# Minibinder variants against a bacterial HNH endonuclease

The target is a bacterial HNH endonuclease.

Target sequence: MVTSEQNIRWTVSDRYGNLIYLTRERWLHITDESNHPEMSDYEEYLRTTLRKGKRRQEPLNPRKYRYYHLFGDLPHVVNHIVAIVLFGFNIGRNGETVPNNFVATAFFKHIRLKG

Starting binder: NNSSGHVSPSEAIALIKELISFLIEKLRQWRAGEIRAHTAVEEARRLYYEVSSRLAKERAKFVELVFNGFESSFEDFEAKEFIAILEGLLRKLN

Here is the predicted structure of the unmutated complex.
Amino acid sequence: MVTSEQNIRWTVSDRYGNLIYLTRERWLHITDESNHPEMSDYEEYLRTTLRKGKRRQEPLNPRKYRYYHLFGDLPHVVNHIVAIVLFGFNIGRNGETVPNNFVATAFFKHIRLKG
Amino acid sequence: NNSSGHVSPSEAIALIKELISFLIEKLRQWRAGEIRAHTAVEEARRLYYEVSSRLAKERAKFVELVFNGFESSFEDFEAKEFIAILEGLLRKLN
């Protein structure tokens, strides 16, 4: 759950109609030197990956979905951005279930293209 | 054992256990601040490719799922949860 101290950098709608947000804390985590600093210049590509990408549920952690999108201009030998989104719910002020879907991390990956 | 170049079933289990143990070690090192996520993933990817190349198709699919889960677990609470999952898998393989 996002605390009152977290700032939302943006929210996007994926191709399936889900709202997914990225917090400042998550972006700092993703781009930290100990994680994926190469993503620093690719925030718009991350948004594109969420808006247009296919997704797959992770079998070993079913709250996680991998969003992936092919790009022709990534550095090195990689060809995709992968974004990991945690899907969940909060209880709203009226007791209603409210979606709570957020970017946990993102990174470059080489994914073999199907012929 | 399906074809030439693939290891026996007992050798396959040993390789899978080696990979899982390595992934646990890398997540623990990362949680302790001893290794960067990029480095842990690259070292693990090399072993994953080596192991996967020696496995029949169904076992190779299994290790791919395991590696994908590892790759997505460089978060505070996610690493702890995934270590527990990996430890459980090791026990089932014994």
């Amino acid at each position: 759950m996002v605390t009152s101290e977290q700032n939302i950098r943006w929210t996007v709608s994926d191709r399936y109609g889900n709202l997914i947000y990225l917090t400042r804390e998550r972006w700092l985590h993703i781009t930290d030197e100990s994680n994926h600093p190469e993503m620093s210049d690719y925030e718009e590509y991350l948004r594109t990956t969420l808006r247009k990408g296919k997704r797959r549920q992770e079998p070993l952690n079913p709250r996680k979905y991998r969003y992936y999108h092919l790009f022709g201009d990534l550095p090195h030998v990689v060809n995709h951005i992968v974004a990991i989104v945690l899907f969940g719910f909060n209880i709203g002020r009226n007791g209603e279930t409210v979606p709570n879907n957020f970017v946990a991390t993102a990174f470059f990956k080489h994914i073999r293209l199907k012929g | 054992n399906n074809s030439s170049g693939h290891v026996s079933p007992s050798e396959a289990i040993a390789l899978i256990k080696e990979l899982i143990s390595f992934l646990i070690e890398k997540l623990r090192q990362w949680r302790a601040g001893e290794i960067r996520a990029h480095t842990a993933v690259e070292e693990a990817r090399r072993l994953y490719y080596e192991v996967s190349s020696r496995l029949a198709k169904e076992r190779a699919k299994f290790v791919e799922l395991v590696f994908n889960g590892f790759e997505s677990s460089f978060e505070d609470f996610e690493a702890k949860e995934f270590i527990a999952i990996l430890e459980g898998l090791l026990r089932k393989l014994n």

Structures and outcomes here are all computed, so each verdict reflects a predicted interface and not a measured affinity.

## Trial 1: R45N + L65I

With R45N + L65I, predicted binding is stronger than for the starting binder, and this variant becomes the reference, the design that later mutations build on. In binder helix 3, L65 rests against target P59, while I65 also reaches L60. Position 45, in helix 2, has no stable target contact before or after, and binder N68 loses its hydrogen bond to target K109. Broader hydrophobic packing may explain the gain, but neither mutation is tested alone.

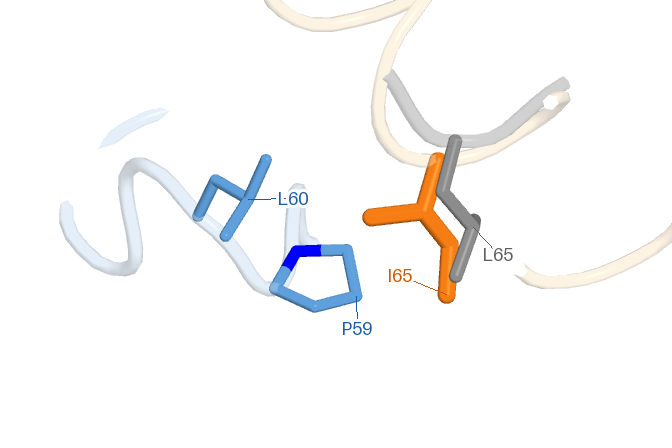
L65I beside target P59 and L60, with the old side chain gray, the new one orange and target residues blue. Each close-up shows one of several predicted models, with close polar atoms joined by dashes; the text goes by what most predictions agree on, which may be fewer bonds.

## Trial 2: E75D

E75D scores about level with the reference and is not kept. In a binder loop, E75 forms a salt bridge with target R26 and lies against H29. The shorter aspartate loses the bridge but retains the H29 contact and the negative charge, which may be enough.

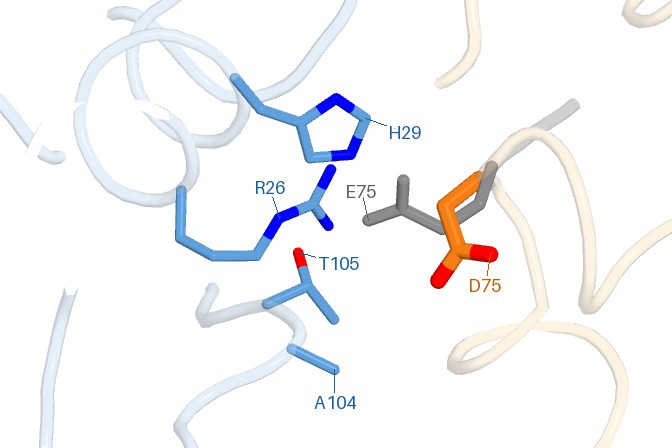
E75D with target R26 and H29.

## Trial 3: A37G + E71P

A37G + E71P is a far poorer predicted binder and is dropped. In the reference, binder A37 shares a backbone hydrogen bond with target S34 and touches N35, while binder E71 forms salt bridges with target R66 and K109 and packs against F107. The variant cannot be placed reliably on the target. Glycine may loosen helix 2, and proline removes a charge and may distort helix 3, but their effects cannot be separated.

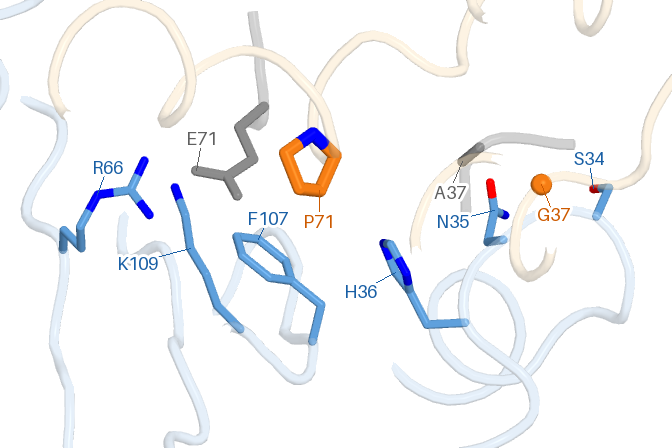
A37G + E71P with target S34, N35, R66, F107 and K109.

## Trial 4: H38E

H38E leaves predicted binding essentially unchanged, so the reference stands. Binder H38, in helix 2, only grazes target N35 and E38. The new glutamate sits near the like charge of target E38, perhaps tolerated because this position is so loosely engaged.

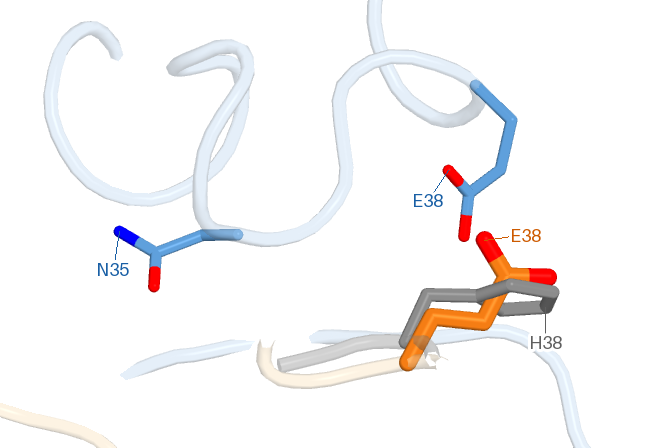
Binder H38E near target N35 and E38.

## Trial 5: F67L

F67L scores above the reference and replaces it. At this helix 3 position, both side chains merely brush target K109. Elsewhere, hydrogen bonds appear from binder H38 to the target's N35 backbone, from N45 to target K109, and from Y49 to the target's R112 backbone, while binder W30 loses its bond to N35. The smaller leucine may act indirectly, letting helix 2 settle against the target.

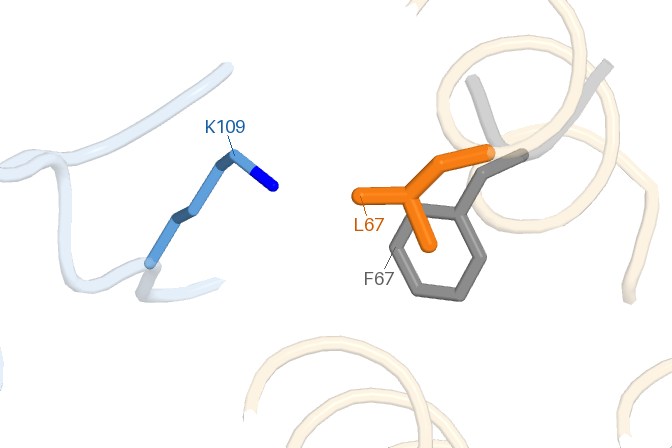
F67L beside target K109.

## Trial 6: S72F

Predicted binding is far weaker with S72F, which is discarded. Binder S72, in helix 3, hydrogen-bonds to target E58 and K64 and fits against I84. The variant has no dependable bound model. Phenylalanine lacks the hydroxyl and is probably too bulky for this site.

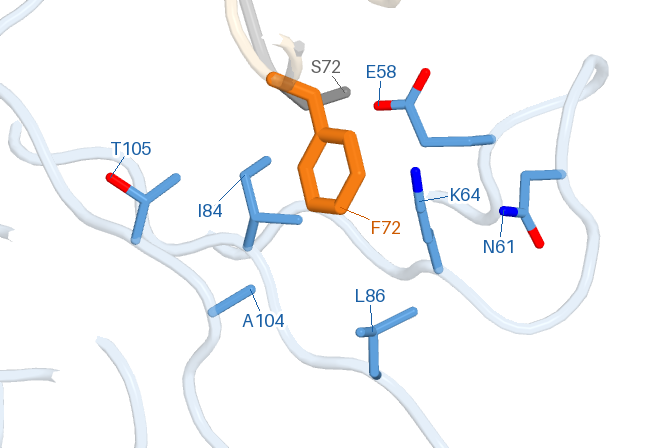
S72F among target E58, K64 and I84.

## Trial 7: N45Q + Y49Q

N45Q + Y49Q scores below the reference and is set aside. In binder helix 2, Q45 touches target K109 without the hydrogen bond that N45 makes. Binder Y49 bonds to the backbone of target H110 and R112 and packs against R112, whereas Q49 hardly reaches either. Binder N68 regains its bond to K109, apparently too little to compensate. Either mutation could be responsible.

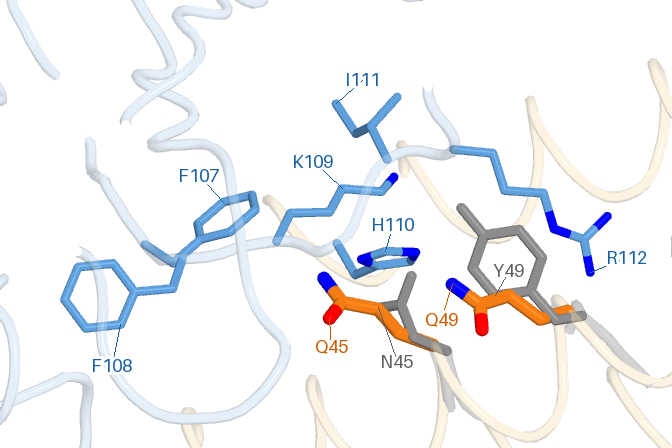
N45Q + Y49Q with target K109, H110 and R112.

## Trial 8: N45T

N45T gives a poorer predicted binder, so N45 stays. Threonine makes no lasting target contact: the hydrogen bond to target K109 disappears, as does the one from binder Y49 to the R112 backbone. Its short, branched side chain probably lacks the reach of asparagine's amide.

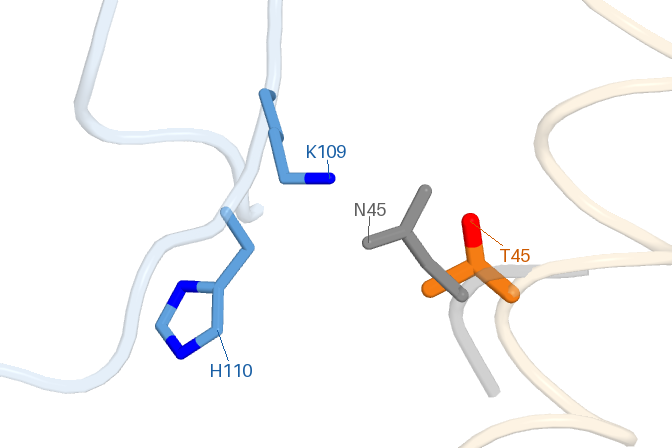
N45T near target K109 and H110.

## Trial 9: E75N

With E75N, predicted binding is weaker, and the reference is unchanged. Binder E75 pairs with target R26 and hydrogen-bonds to H29, but asparagine only skims them. Since the similarly sized aspartate is tolerated in the previous reference, loss of charge is the likelier cause.

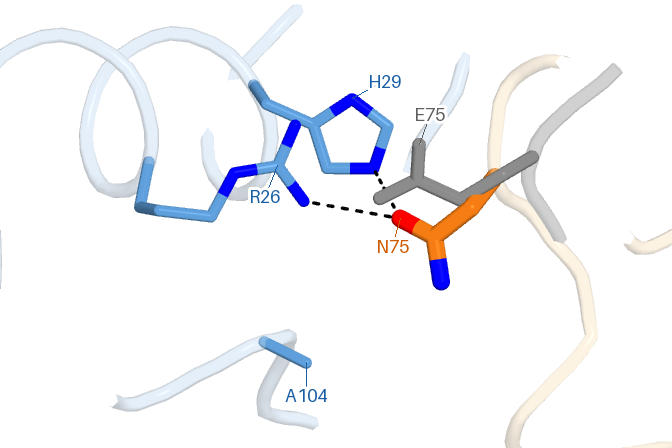
E75N with target R26 and H29.

## Trial 10: H38L + I65V

H38L + I65V scores below the reference and is not carried forward. Binder H38 now hydrogen-bonds to target E38 and, through its backbone, to N35; leucine scarcely meets either. Binder V65 still covers target P59 and L60, but binder N45 loses its bond to K109 and Y49 lets go of R112. The losses point toward helix 2, although a cost from the smaller valine cannot be excluded.

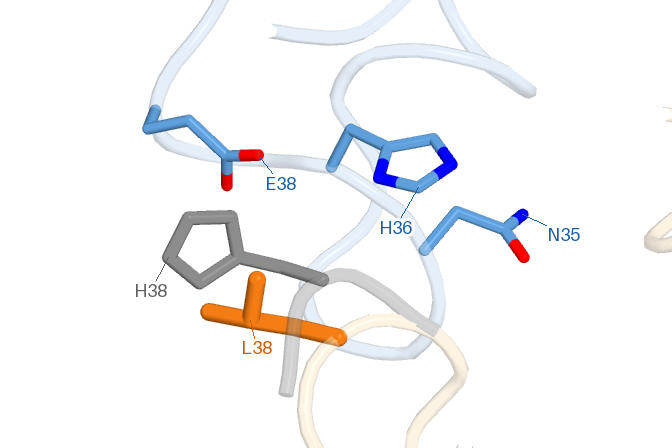
Binder H38L with target N35, H36 and E38.

## Trial 11: S72Q + E75K

S72Q + E75K makes a far poorer predicted binder and is rejected. No reliable complex emerges, so only the old contacts offer clues. Glutamine may crowd the serine's site by target E58, K64 and I84, while lysine puts a positive charge where glutamate pairs with target R26.

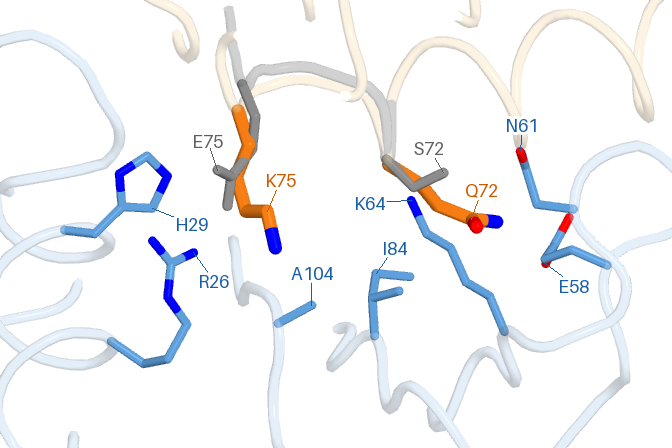
S72Q + E75K with target R26, H29, E58, K64 and I84.

## Trial 12: N68E

N68E is about as good a predicted binder as the reference, which stays. This helix 3 position keeps its packing and backbone hydrogen bond with target R66, and glutamate adds a salt bridge to target R56. The bridge brings no evident gain, possibly because pairing charges costs them favorable contact with water.

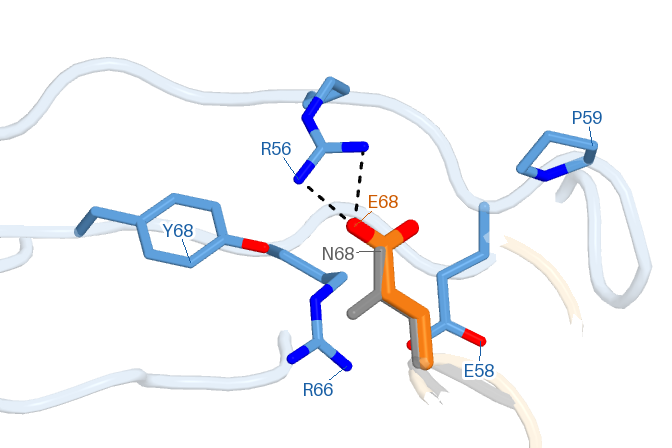
N68E with target R56 and R66.

## Trial 13: H38E + Y49E

Predicted binding is weaker for H38E + Y49E, and neither mutation is kept. Binder position 38 trades its hydrogen bonds to target N35 and E38 for a like-charge approach to E38. Binder E49 loses the tyrosine's hold on target H110 and R112, and N45 loses its bond to K109, though binder E78 gains packing against K64. H38E is neutral in trial 4, but the histidine has no such bonds to lose there, so Y49E cannot take all the blame.

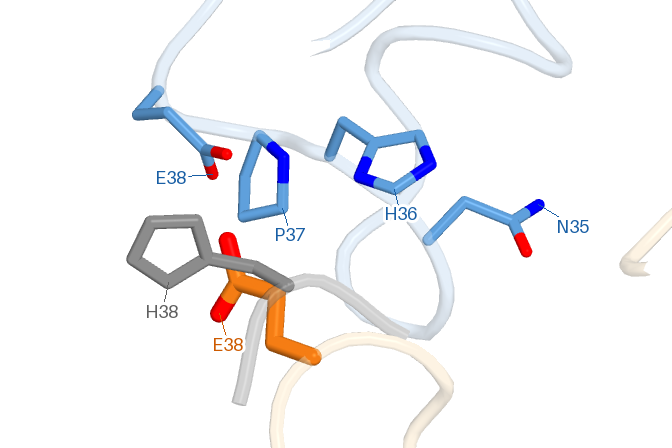
Binder H38E beside target N35, H36, P37 and E38.

## Trial 14: F82N

F82N scores far below the reference and is dropped. Binder F82, in helix 4, lies against target L60, and with asparagine there the binding mode becomes uncertain. A small polar amide is probably a poor substitute for a ring covering a hydrophobic side chain.

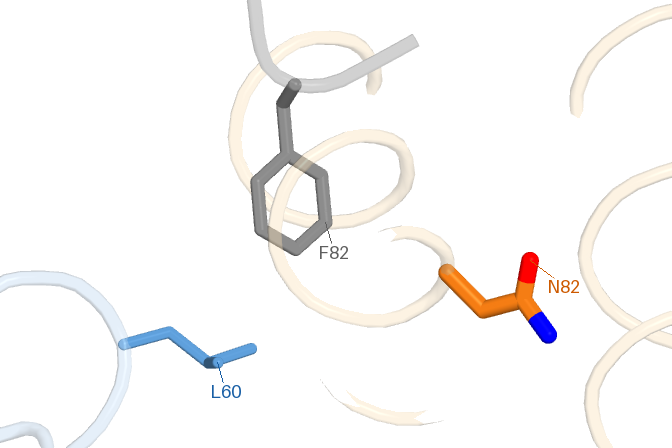
F82N, laid onto the reference's pose, beside target L60.

## Trial 15: E75A

E75A is a poorer predicted binder, so glutamate remains. Alanine gives up the salt bridge to target R26 and the hydrogen bond to H29. Binder W30 recovers its bond to target N35, while Y49 loses its bond to R112. Like E75N, this suggests that the loop position needs an acid.

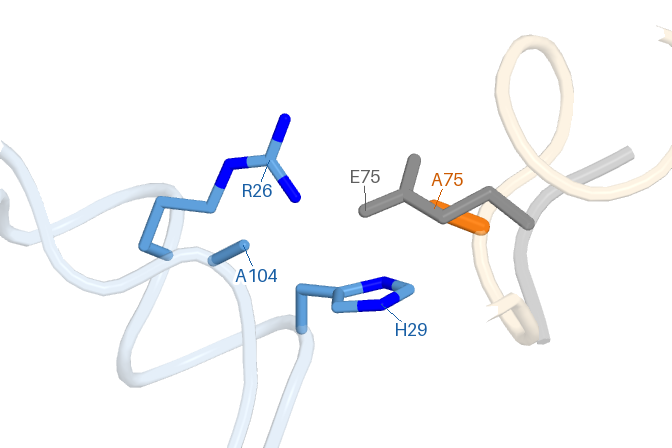
E75A with target R26 and H29.

## Trial 16: I85F

With I85F, predicted binding is far stronger, and the variant becomes the reference. In helix 4, I85 has no consistent target contact, but the larger phenylalanine reaches target L60, joining binder I65 and F82. Fuller burial of that leucine plausibly drives the gain. Binder W30 also bonds to target N35, H38 packs against H36, and V41 meets F107, although N45 loses its hydrogen bond to K109.

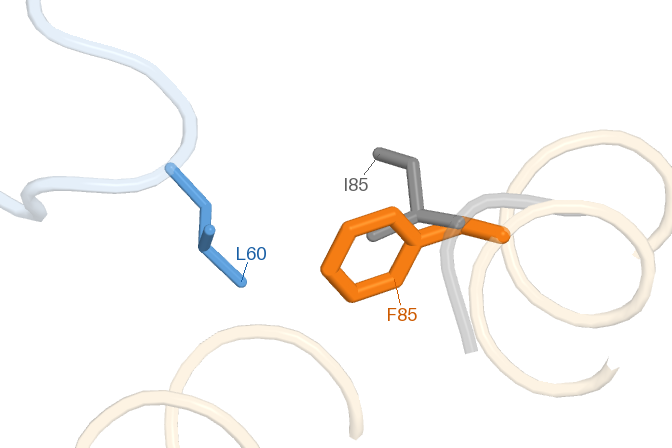
I85F beside target L60.

## Trial 17: E71I

E71I scores far below the reference and is not retained. Binder E71 bridges target R66 and K109 and lies against F107; the variant finds no convincing placement. Isoleucine could offer hydrophobic packing but cannot pair with these basic residues, so the carboxylate appears important, consistent with trial 3.

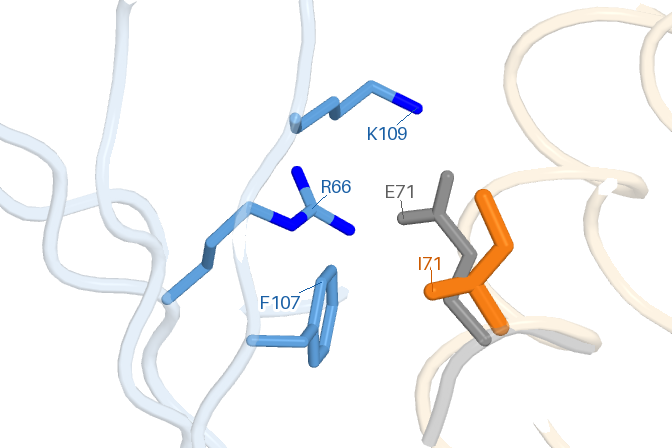
E71I with target R66, F107 and K109.

## R45N + L65I + F67L + I85F

The best design overall carries these mutations and is a far better predicted binder than the start, with a confidently modelled interface.

Final binder: NNSSGHVSPSEAIALIKELISFLIEKLRQWRAGEIRAHTAVEEANRLYYEVSSRLAKERAKFVEIVLNGFESSFEDFEAKEFIAFLEGLLRKLN

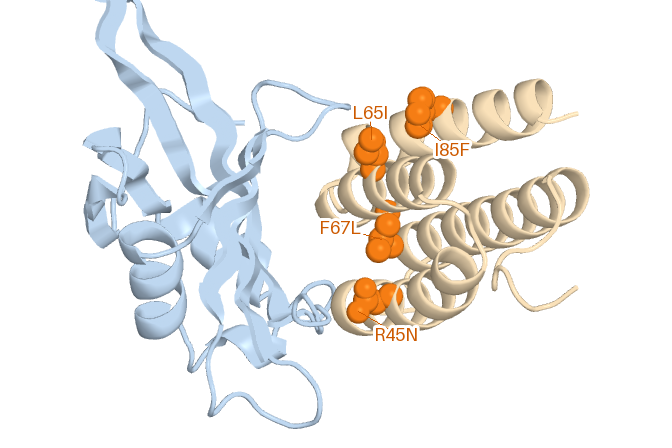
The final complex, with the target pale blue, the binder pale orange and side chains that differ from the start as orange spheres.

## What the target wants from a binder

The predictions favor hydrophobic cover for the target's P59 and L60 loop, supplied by binder I65, F82 and F85. They also favor glutamate at binder 71, facing target R66 and K109, an acid at 75, facing R26 and H29, and a small hydrogen-bonding serine at 72.

Along binder helix 2, the preferred residues are H38 against target N35 and E38, N45 against K109 and the H110 backbone, and Y49 against R112. Leucine is preferred to phenylalanine at binder 67, perhaps because it helps seat that helix.

The predictions argue against bulk at binder 72, loss of the acid at 71 or 75, a small polar residue at 82, and threonine at 45. Replacements at 37 and 49 are suspect but are tested only in combination. An extra salt bridge from position 68 offers no predicted benefit.